The target was a thioredoxin-dependent peroxiredoxin, a peroxide-reducing enzyme, from a Deltaproteobacteria bacterium. Its binding site consisted mostly of loops, with leucines, prolines and aromatic rings interspersed with arginines.

Target sequence: MDYHPFMHLRQGDAAPDFTLSGMPAGAYHLADQRGKVVVLAFYPGDFTPVCTRQLRHYEGQRQRLVSTGATLWAISTDDLELHERMAKSYALSFPLLSDPQGKVASLYGVRGLLGSARRSIFIIDPNGVIRYSKEELLSLSYRSVDDILNALHDSGLVPPGQ

Starting minibinder, 86 residues: DFEEGFAELTPEEQEIVRQGLRQEFTDVPESEKPSAEEMIRYVRQLIAAKKRYPEGSPRYDFLATVIELLNQLADLRYARELEAAQ

Folding the sequences together gives this model.
Amino acid sequence: MDYHPFMHLRQGDAAPDFTLSGMPAGAYHLADQRGKVVVLAFYPGDFTPVCTRQLRHYEGQRQRLVSTGATLWAISTDDLELHERMAKSYALSFPLLSDPQGKVASLYGVRGLLGSARRSIFIIDPNGVIRYSKEELLSLSYRSVDDILNALHDSGLVPPGQ
Amino acid sequence: DFEEGFAELTPEEQEIVRQGLRQEFTDVPESEKPSAEEMIRYVRQLIAAKKRYPEGSPRYDFLATVIELLNQLADLRYARELEAAQ
């Protein structure tokens, strides 16, 4: 098990590259997003109450994120079949990426002891550098779209007036 | 509802939840709190229990939620055990 509780990515670190399959069907390569801000939302799993509220919130507020030019990708250890059901059940339009062996979660230091991804947000700038990271500890909450927009602004990734 | 989900669990399932949550009880001495290994066993038992209930049912939703919390507690307990071993 690649659990490393004392090692994790920090602001200023290069974001580990990866390629994952996702829904909508396709391959999602982090390096292909150079020139854009990427918001990675790791979450424990589909069809759980907190994750469902989080992802529905992001969908309901999606226009606000899209207006910044940022890309939102959500990542869990669920397979593509479960992601497809989740996306259809809740009309989610942003990508749900599948990390079934937890390798990308491990690279980002957010794979829990039991193998699922810990709920966390990473904001990656157009050069592939982490500008913000937040893990949810002892909490049944998630970063709201307001929290993400504030982090984009505080990181200088959103122009004044946004 | 969250309270309904817990109340509808079997007494055995309820006890596993209580044992895992002892990690955060203020009136339990640190030496009596469950180890990371014990927390892993509790979480695995609750995952198995969750699979026996329909998705979206009160029992399933409660178990899915408490499993997420207990996973976080297990991670933190393991971190503390690693620090103490240094």
């Amino acid at each position: 098990m690649d659990y490393h509780p004392f090692m994790h990515l920090r602001q200023g670190d290069a974001a580990p590259d990866f390629t994952l399959s996702g829904m909508p069907a396709g391959a999602y390569h982090l390096a292909d997003q150079r020139g854009k801000v990427v918001v990675l939302a790791f979450y424990p799993g589909d069809f759980t109450p907190v994750c469902t509220r989080q992802l529905r919130h992001y969908e309901g507020q999606r226009q606000r994120l899209v207006s910044t030019g940022a890309t939102l990708w959500a990542i869990s250890t669920d397979d593509l079949e479960l992601h497809e059901r989740m996306a259809k059940s809740y009309a989610l339009s942003f990508p749900l990426l599948s990390d079934p062996q937890g390798k990308v979660a491990s690279l980002y230091g957010v794979r829990g002891l039991l193998g699922s991804a810990r709920r966390s947000i990473f904001i990656i700038d157009p050069n592939g550098v982490i500008r913000y990271s937040k893990e949810e500890l002892l909490s049944l909450s998630y970063r709201s779209v307001d929290d993400i927009l504030n982090a984009l602004h505080d990181s200088g990734l959103v122009p004044p007036g946004q | 509802d969250f309270e309904e989900g817990f109340a509808e669990l079997t007494p055995e399932e309820q006890e596993i939840v209580r044992q895992g949550l002892r990690q955060e009880f203020t009136d339990v001495p640190e030496s009596e709190k469950p180890s990371a290994e014990e927390m892993i066993r509790y979480v695995r038992q609750l995952i198995a229990a969750k699979k026996r209930y329909p998705e979206g049912s009160p029992r399933y939703d409660f178990l899915a939620t408490v499993i997420e919390l207990l996973n976080q507690l297990a991670d933190l307990r393991y971190a503390r055990e690693l620090e103490a071993a240094q």

Every structure and every effect on binding described here was computed, not measured. Each step applied one or two swaps to the working design, the best binder so far.

## Step 1: Positions 76 and 82

In the binder's fourth helix, leucines 76 and 82 both changed to phenylalanine. They had rested against the target's Leu138 and Phe6, respectively. With these swaps, the binder was predicted to bind far worse. No reliable bound arrangement emerged, perhaps because one or both rings were too bulky, and the leucines stayed.

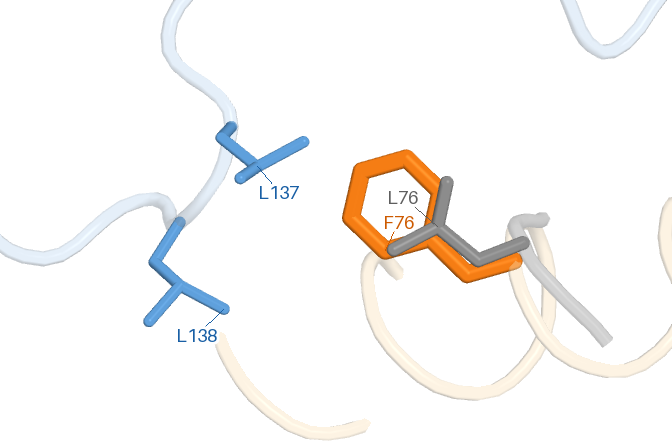
Leucine 76 to phenylalanine beside target Leu137 and Leu138, with the old side chain gray, the new one orange and target residues blue. The close-ups each come from a single predicted structure, whose polar contacts are dashed; the description keeps to bonds found in a majority of the models.

## Step 2: Positions 40 and 72

This step tried isoleucine 40 to alanine and glutamine 72 to glycine. Ile40, in helix 3, had touched target Leu113 and Leu114, while Gln72, in helix 4, hydrogen-bonded to the target backbone at Leu138 and Ser139. Modelled binding dropped sharply, and both swaps were discarded. Ala40 reached only Leu114, and Gly72 lost the hydrogen bonds. Glycine may also have loosened the helix.

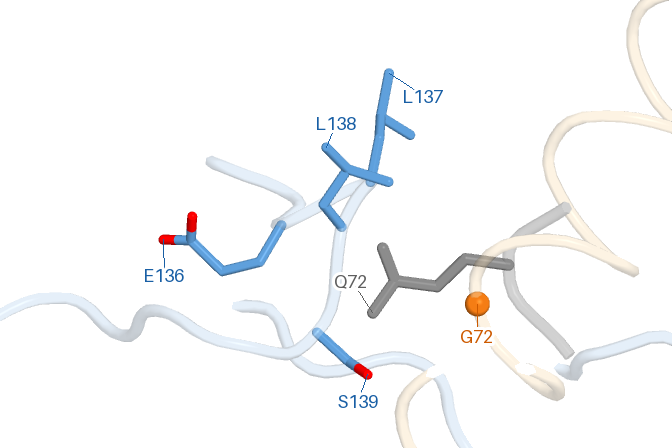
Glutamine 72 to glycine beside target residues Glu136 to Ser139.

## Step 3: Positions 42 and 78

The swaps were tyrosine 42 to leucine and tyrosine 78 to histidine. Tyr42, in helix 3, had no lasting target contact; Tyr78, in helix 4, lay against target Tyr3, Pro5 and Leu113. The complex was predicted to be more stable, and both swaps entered the working design. His78 kept only Leu113, while binder Gln72 and Asp75 gained packing on target Leu138 and Phe6, respectively. A smaller ring may have let the helix settle, though Leu42 could have helped indirectly.

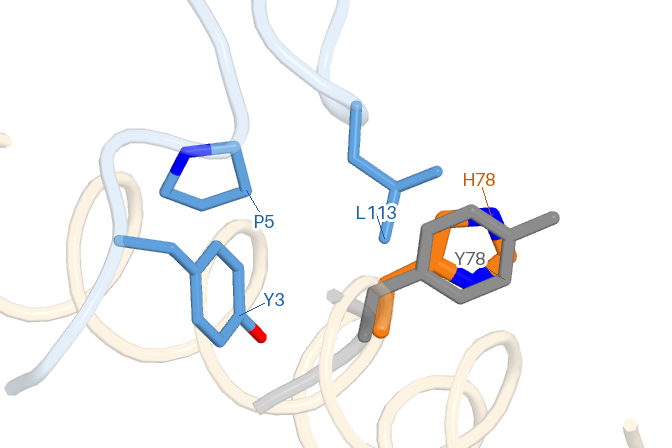
Tyrosine 78 to histidine near target Tyr3, Pro5 and Leu113.

## Step 4: Positions 71 and 83

In helix 4, asparagine 71 changed to serine and glutamate 83 to alanine. Asn71 had leaned on target Leu114, and Glu83 had grazed target Tyr3. The pair made for an essentially unchanged binder in the prediction and was not kept. Ser71 only brushed Leu114 and Ala83 had no steady partner, suggesting minor contacts or offsetting effects.

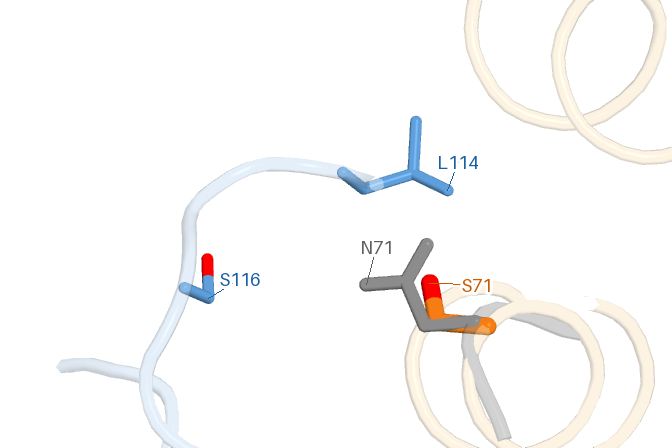
Asparagine 71 to serine near target Leu114 and Ser116.

## Step 5: Positions 36 and 80

Alanine 36, which skimmed target Leu113, changed to glycine, and arginine 80, without a regular target contact, to histidine. With both in place, the binder was expected to bind far worse, so neither stayed. Neither new residue engaged the target, and the contacts do not explain so large a loss. Glycine might have destabilized helix 3.

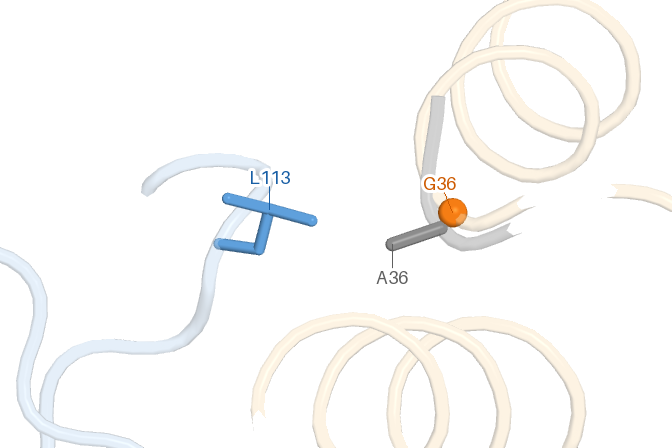
Alanine 36 to glycine near target Leu113.

## Step 6: Position 68

Glutamate 68 to methionine was tried alone. From helix 4, Glu68 had touched target Pro44 and formed a salt bridge with target Arg119. Predicted binding fell steeply, and the swap was rejected. The binder could no longer be placed with confidence. Methionine is long and flexible but uncharged, so the missing salt bridge was the likely cause.

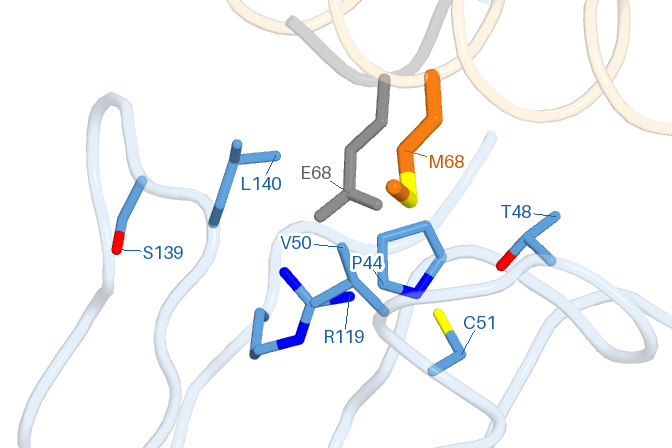
Glutamate 68 to methionine near target Pro44, Arg119 and Leu140.

## Step 7: Positions 40 and 72

Isoleucine 40 changed to valine and glutamine 72 to asparagine. Ile40 had contacted target Leu113 and Leu114; Gln72 had bonded to the target backbone at Leu138 and Ser139. The computed complex was more stable, and both swaps were kept. Val40 held both leucines, while Asn72 bonded to the backbone of target Glu136 and rested on Leu137. Some packing on target Leu138 and Leu140 disappeared. The shorter amide may have suited this loop, but neither swap was tested alone.

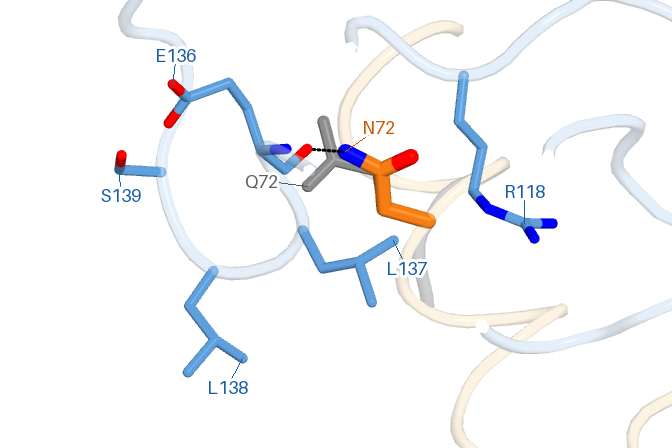
Glutamine 72 to asparagine beside target Arg118 and residues Glu136 to Ser139.

## Step 8: Position 71

Asparagine 71, still against target Leu114, changed to serine, this time alone. The swap made for a better predicted binder and was carried forward. Ser71 scarcely reached Leu114, but binder Leu76 regained target Leu138, so a smaller residue may have eased the helix into place. The contrast with step 4 could reflect the retained Glu83 or the intervening swaps.

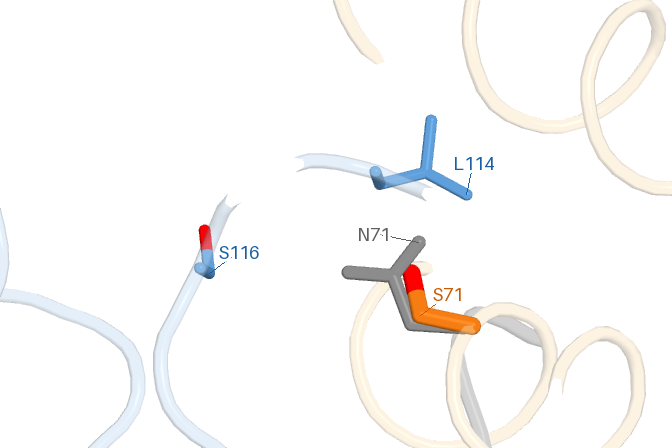
Asparagine 71 to serine beside target Leu114 and Ser116.

## Step 9: Positions 40 and 68

The swaps were valine 40 to methionine and glutamate 68 to phenylalanine. Val40 had touched target Leu113 and Leu114; Glu68 had paired with target Arg119 and touched Pro44 and Leu140. So altered, the binder was predicted to bind far worse and was set aside. Met40 kept both leucines, and Phe68 met target Pro44 and Thr48. The new packing probably could not replace the salt bridge.

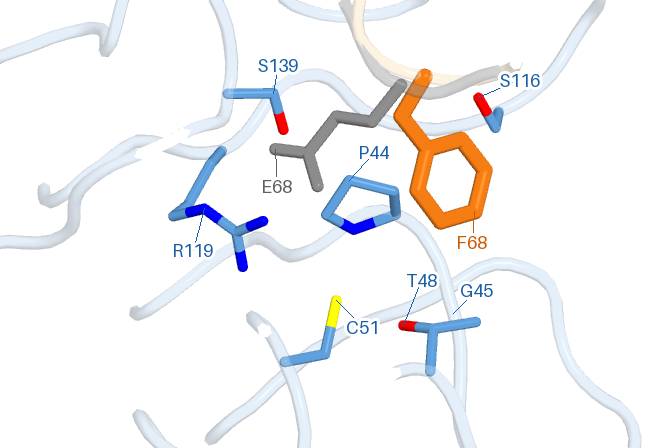
Glutamate 68 to phenylalanine near target Pro44, Thr48 and Arg119.

## Step 10: Positions 55 and 64

This step tried glutamate 55 to lysine and alanine 64 to isoleucine. Glu55, in a binder loop, had touched target Phe47 and formed a salt bridge with Arg85; Ala64, in helix 4, sat on target Thr48. Modelled binding dropped, and neither swap was kept. Lys55 lost both partners, possibly repelled by the arginine, while Ile64 added target Pro49. Either swap could have been responsible.

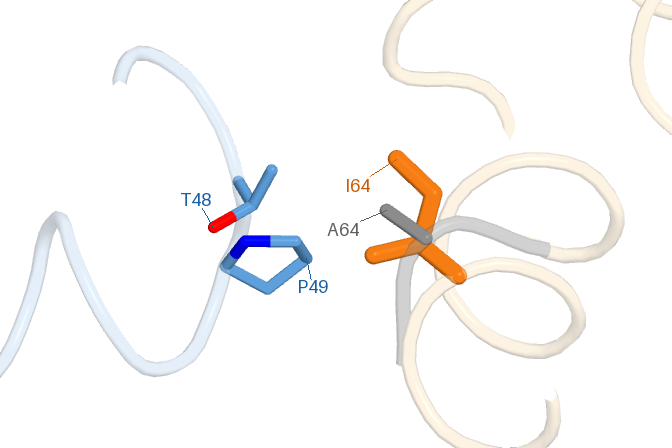
Alanine 64 to isoleucine near target Thr48 and Pro49.

## Step 11: Positions 68 and 82

Glutamate 68, the partner of target Arg119, changed to leucine, and leucine 82, which grazed target Tyr3 and Pro5, to tyrosine. The complex was predicted to be much less stable, so the working design stood. Leu68 kept only target Pro44, and Tyr82 reached target His4. The salt bridges to Arg119 and Arg85 both vanished, probably outweighing new hydrogen bonds from binder Asn72.

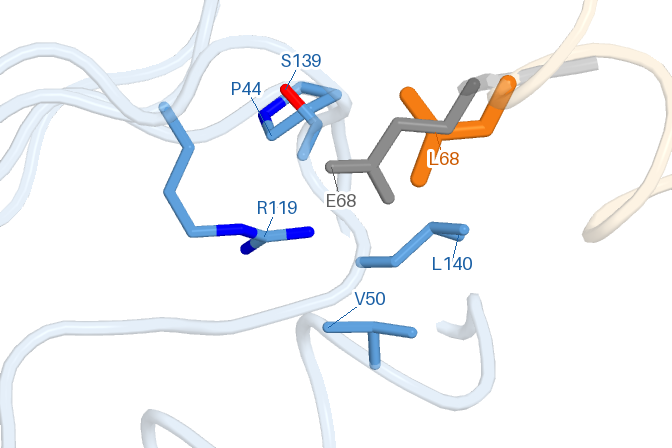
Glutamate 68 to leucine near target Pro44, Val50 and Arg119.

## Step 12: Position 35

Serine 35, a loop residue with no persistent target contact, changed to threonine. This made for much the same predicted binder and was not adopted. Thr35 also stayed clear of the target, which likely explains the indifference.

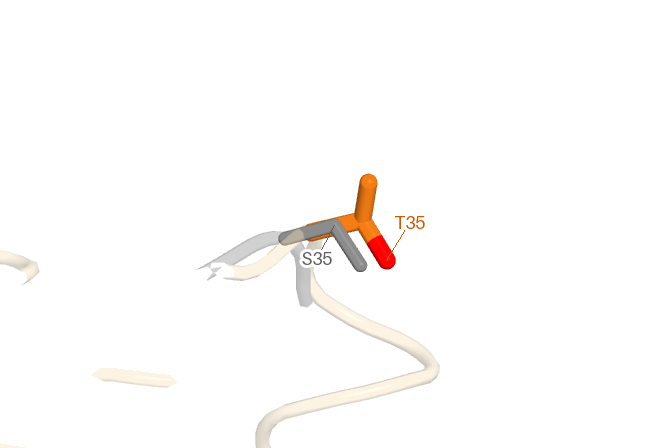
Serine 35 to threonine, with no target residue close enough to draw.

## Step 13: Positions 68 and 76

Glutamate 68 changed to tyrosine and leucine 76 to methionine. Glu68 had engaged target Arg119, Pro44 and Leu140, and Leu76 target Phe6 and Leu138. With these swaps, the binder was expected to bind worse, and both were dropped. Met76 kept the same partners. Tyr68 retained Pro44 and hydrogen-bonded to the target backbone at Arg119 and Glu136, perhaps partly compensating for the lost charge.

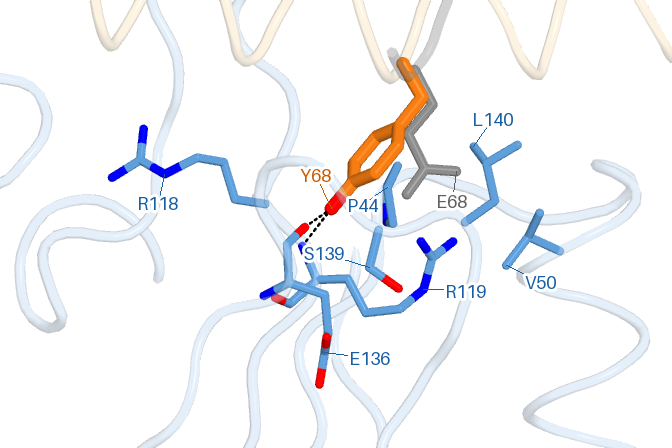
Glutamate 68 to tyrosine near target Pro44, Arg119 and Glu136.

## Step 14: Positions 55 and 75

This step tried glutamate 55 to isoleucine and aspartate 75 to tyrosine. Glu55 had engaged target Phe47 and Arg85. Asp75, in helix 4, had formed a salt bridge with target Arg118, touched Gly112 and bonded to the Leu113 backbone. Computed binding declined, and the pair was rejected. Ile55 kept Phe47, while Tyr75 packed widely and hydrogen-bonded to target Arg118 and the His4 backbone. Losing both salt bridges and binder Asn72's hydrogen bonds probably cost more than the ring supplied.

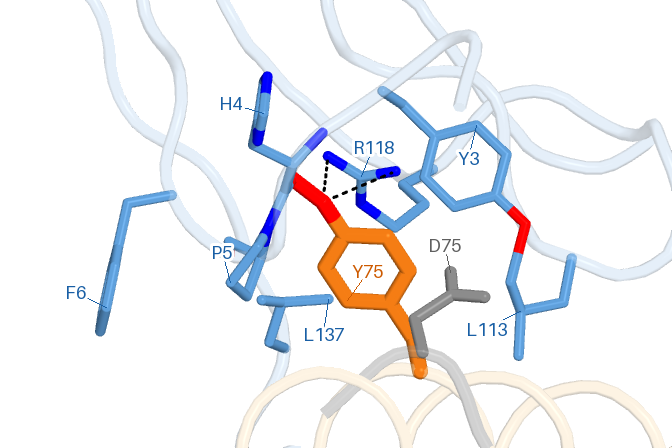
Aspartate 75 to tyrosine near target His4, Pro5, Leu113, Arg118 and Leu137.

## Step 15: Positions 71 and 78

Serine 71, lightly touching target Leu114, reverted to asparagine, and histidine 78, against target Pro5 and Leu113, changed to leucine. The modelled complex was far less stable, so neither swap stayed. Asn71 again pressed on Leu114, and Leu78 met target Tyr3 and Leu113. These contacts offer no clear explanation, though undoing step 8 probably contributed.

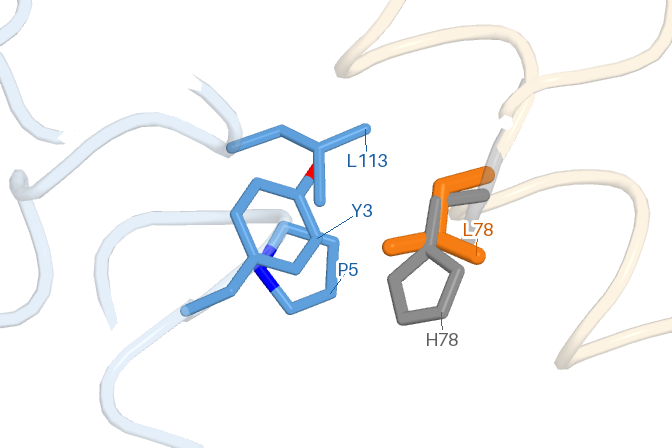
Histidine 78 to leucine near target Tyr3, Pro5 and Leu113.

## Step 16: Positions 55 and 72

Glutamate 55 changed to tryptophan and asparagine 72 to glutamine. Glu55 had contacted target Phe47 and Arg85, and Asn72 the target backbone at Glu136 and Leu137. The pair made for a roughly equal predicted binder and was not kept. Trp55 lay on Phe47 without a salt bridge, and Gln72 bonded to the target backbone at Leu138 and Ser139. Aromatic packing may have offset the lost charge pair.

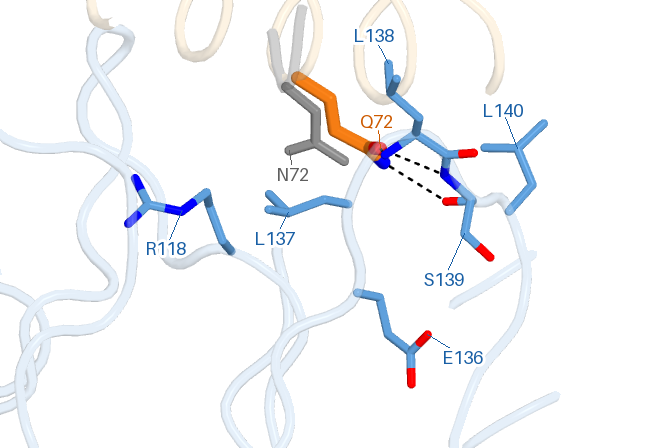
Asparagine 72 to glutamine beside target Arg118 and residues Glu136 to Leu140.

## Step 17: Position 69

Leucine 69, resting on target Leu140 from helix 4, changed to tyrosine. With this swap, the binder was predicted to bind about the same, so leucine stayed. Tyr69 also reached target Leu138, but the extra contact apparently added little.

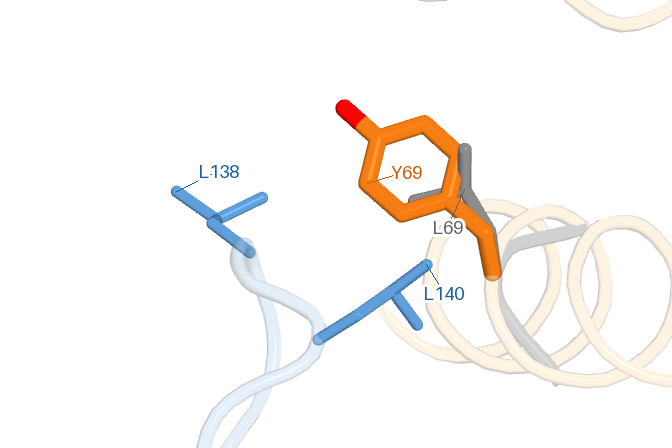
Leucine 69 to tyrosine near target Leu138 and Leu140.

## What the predictions favored

The best design came from step 8 and carried Val40, Leu42, Ser71, Asn72 and His78. It was predicted to bind far better than the start, with a confidently modelled interface.

Final sequence: DFEEGFAELTPEEQEIVRQGLRQEFTDVPESEKPSAEEMVRLVRQLIAAKKRYPEGSPRYDFLATVIELLSNLADLRHARELEAAQ

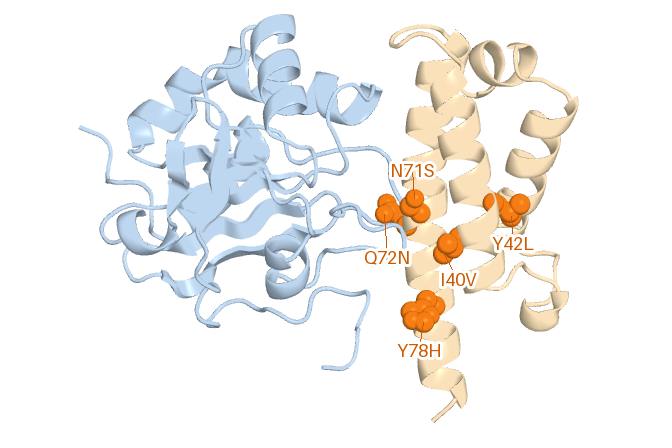
The final complex, with the target pale blue, the binder pale orange and side chains that differ from the start as orange spheres.

The predictions favored an interface carried by binder helix 4, with acidic side chains facing target arginines. Glu68 opposite Arg119 had the strongest support, since every design replacing it fared worse. Asp75 opposite Arg118 also appeared useful, though it was changed only in a pair. The bridge from Glu55 to Arg85 seemed more replaceable.

Around these charges, the predictions favored an amide at binder position 72 to bond with the target backbone, a small serine at 71 and, on paired evidence, histidine at 78. Modest hydrophobic side chains covered the target's leucines: Val40 and Val43 at the Leu113–Leu114 loop, and Leu69 and Leu76 at Leu140 and Leu138. The changes to avoid were removing the charge at 68 and, less certainly, putting glycine in the helices, lysine at 55, or phenylalanine at both 76 and 82.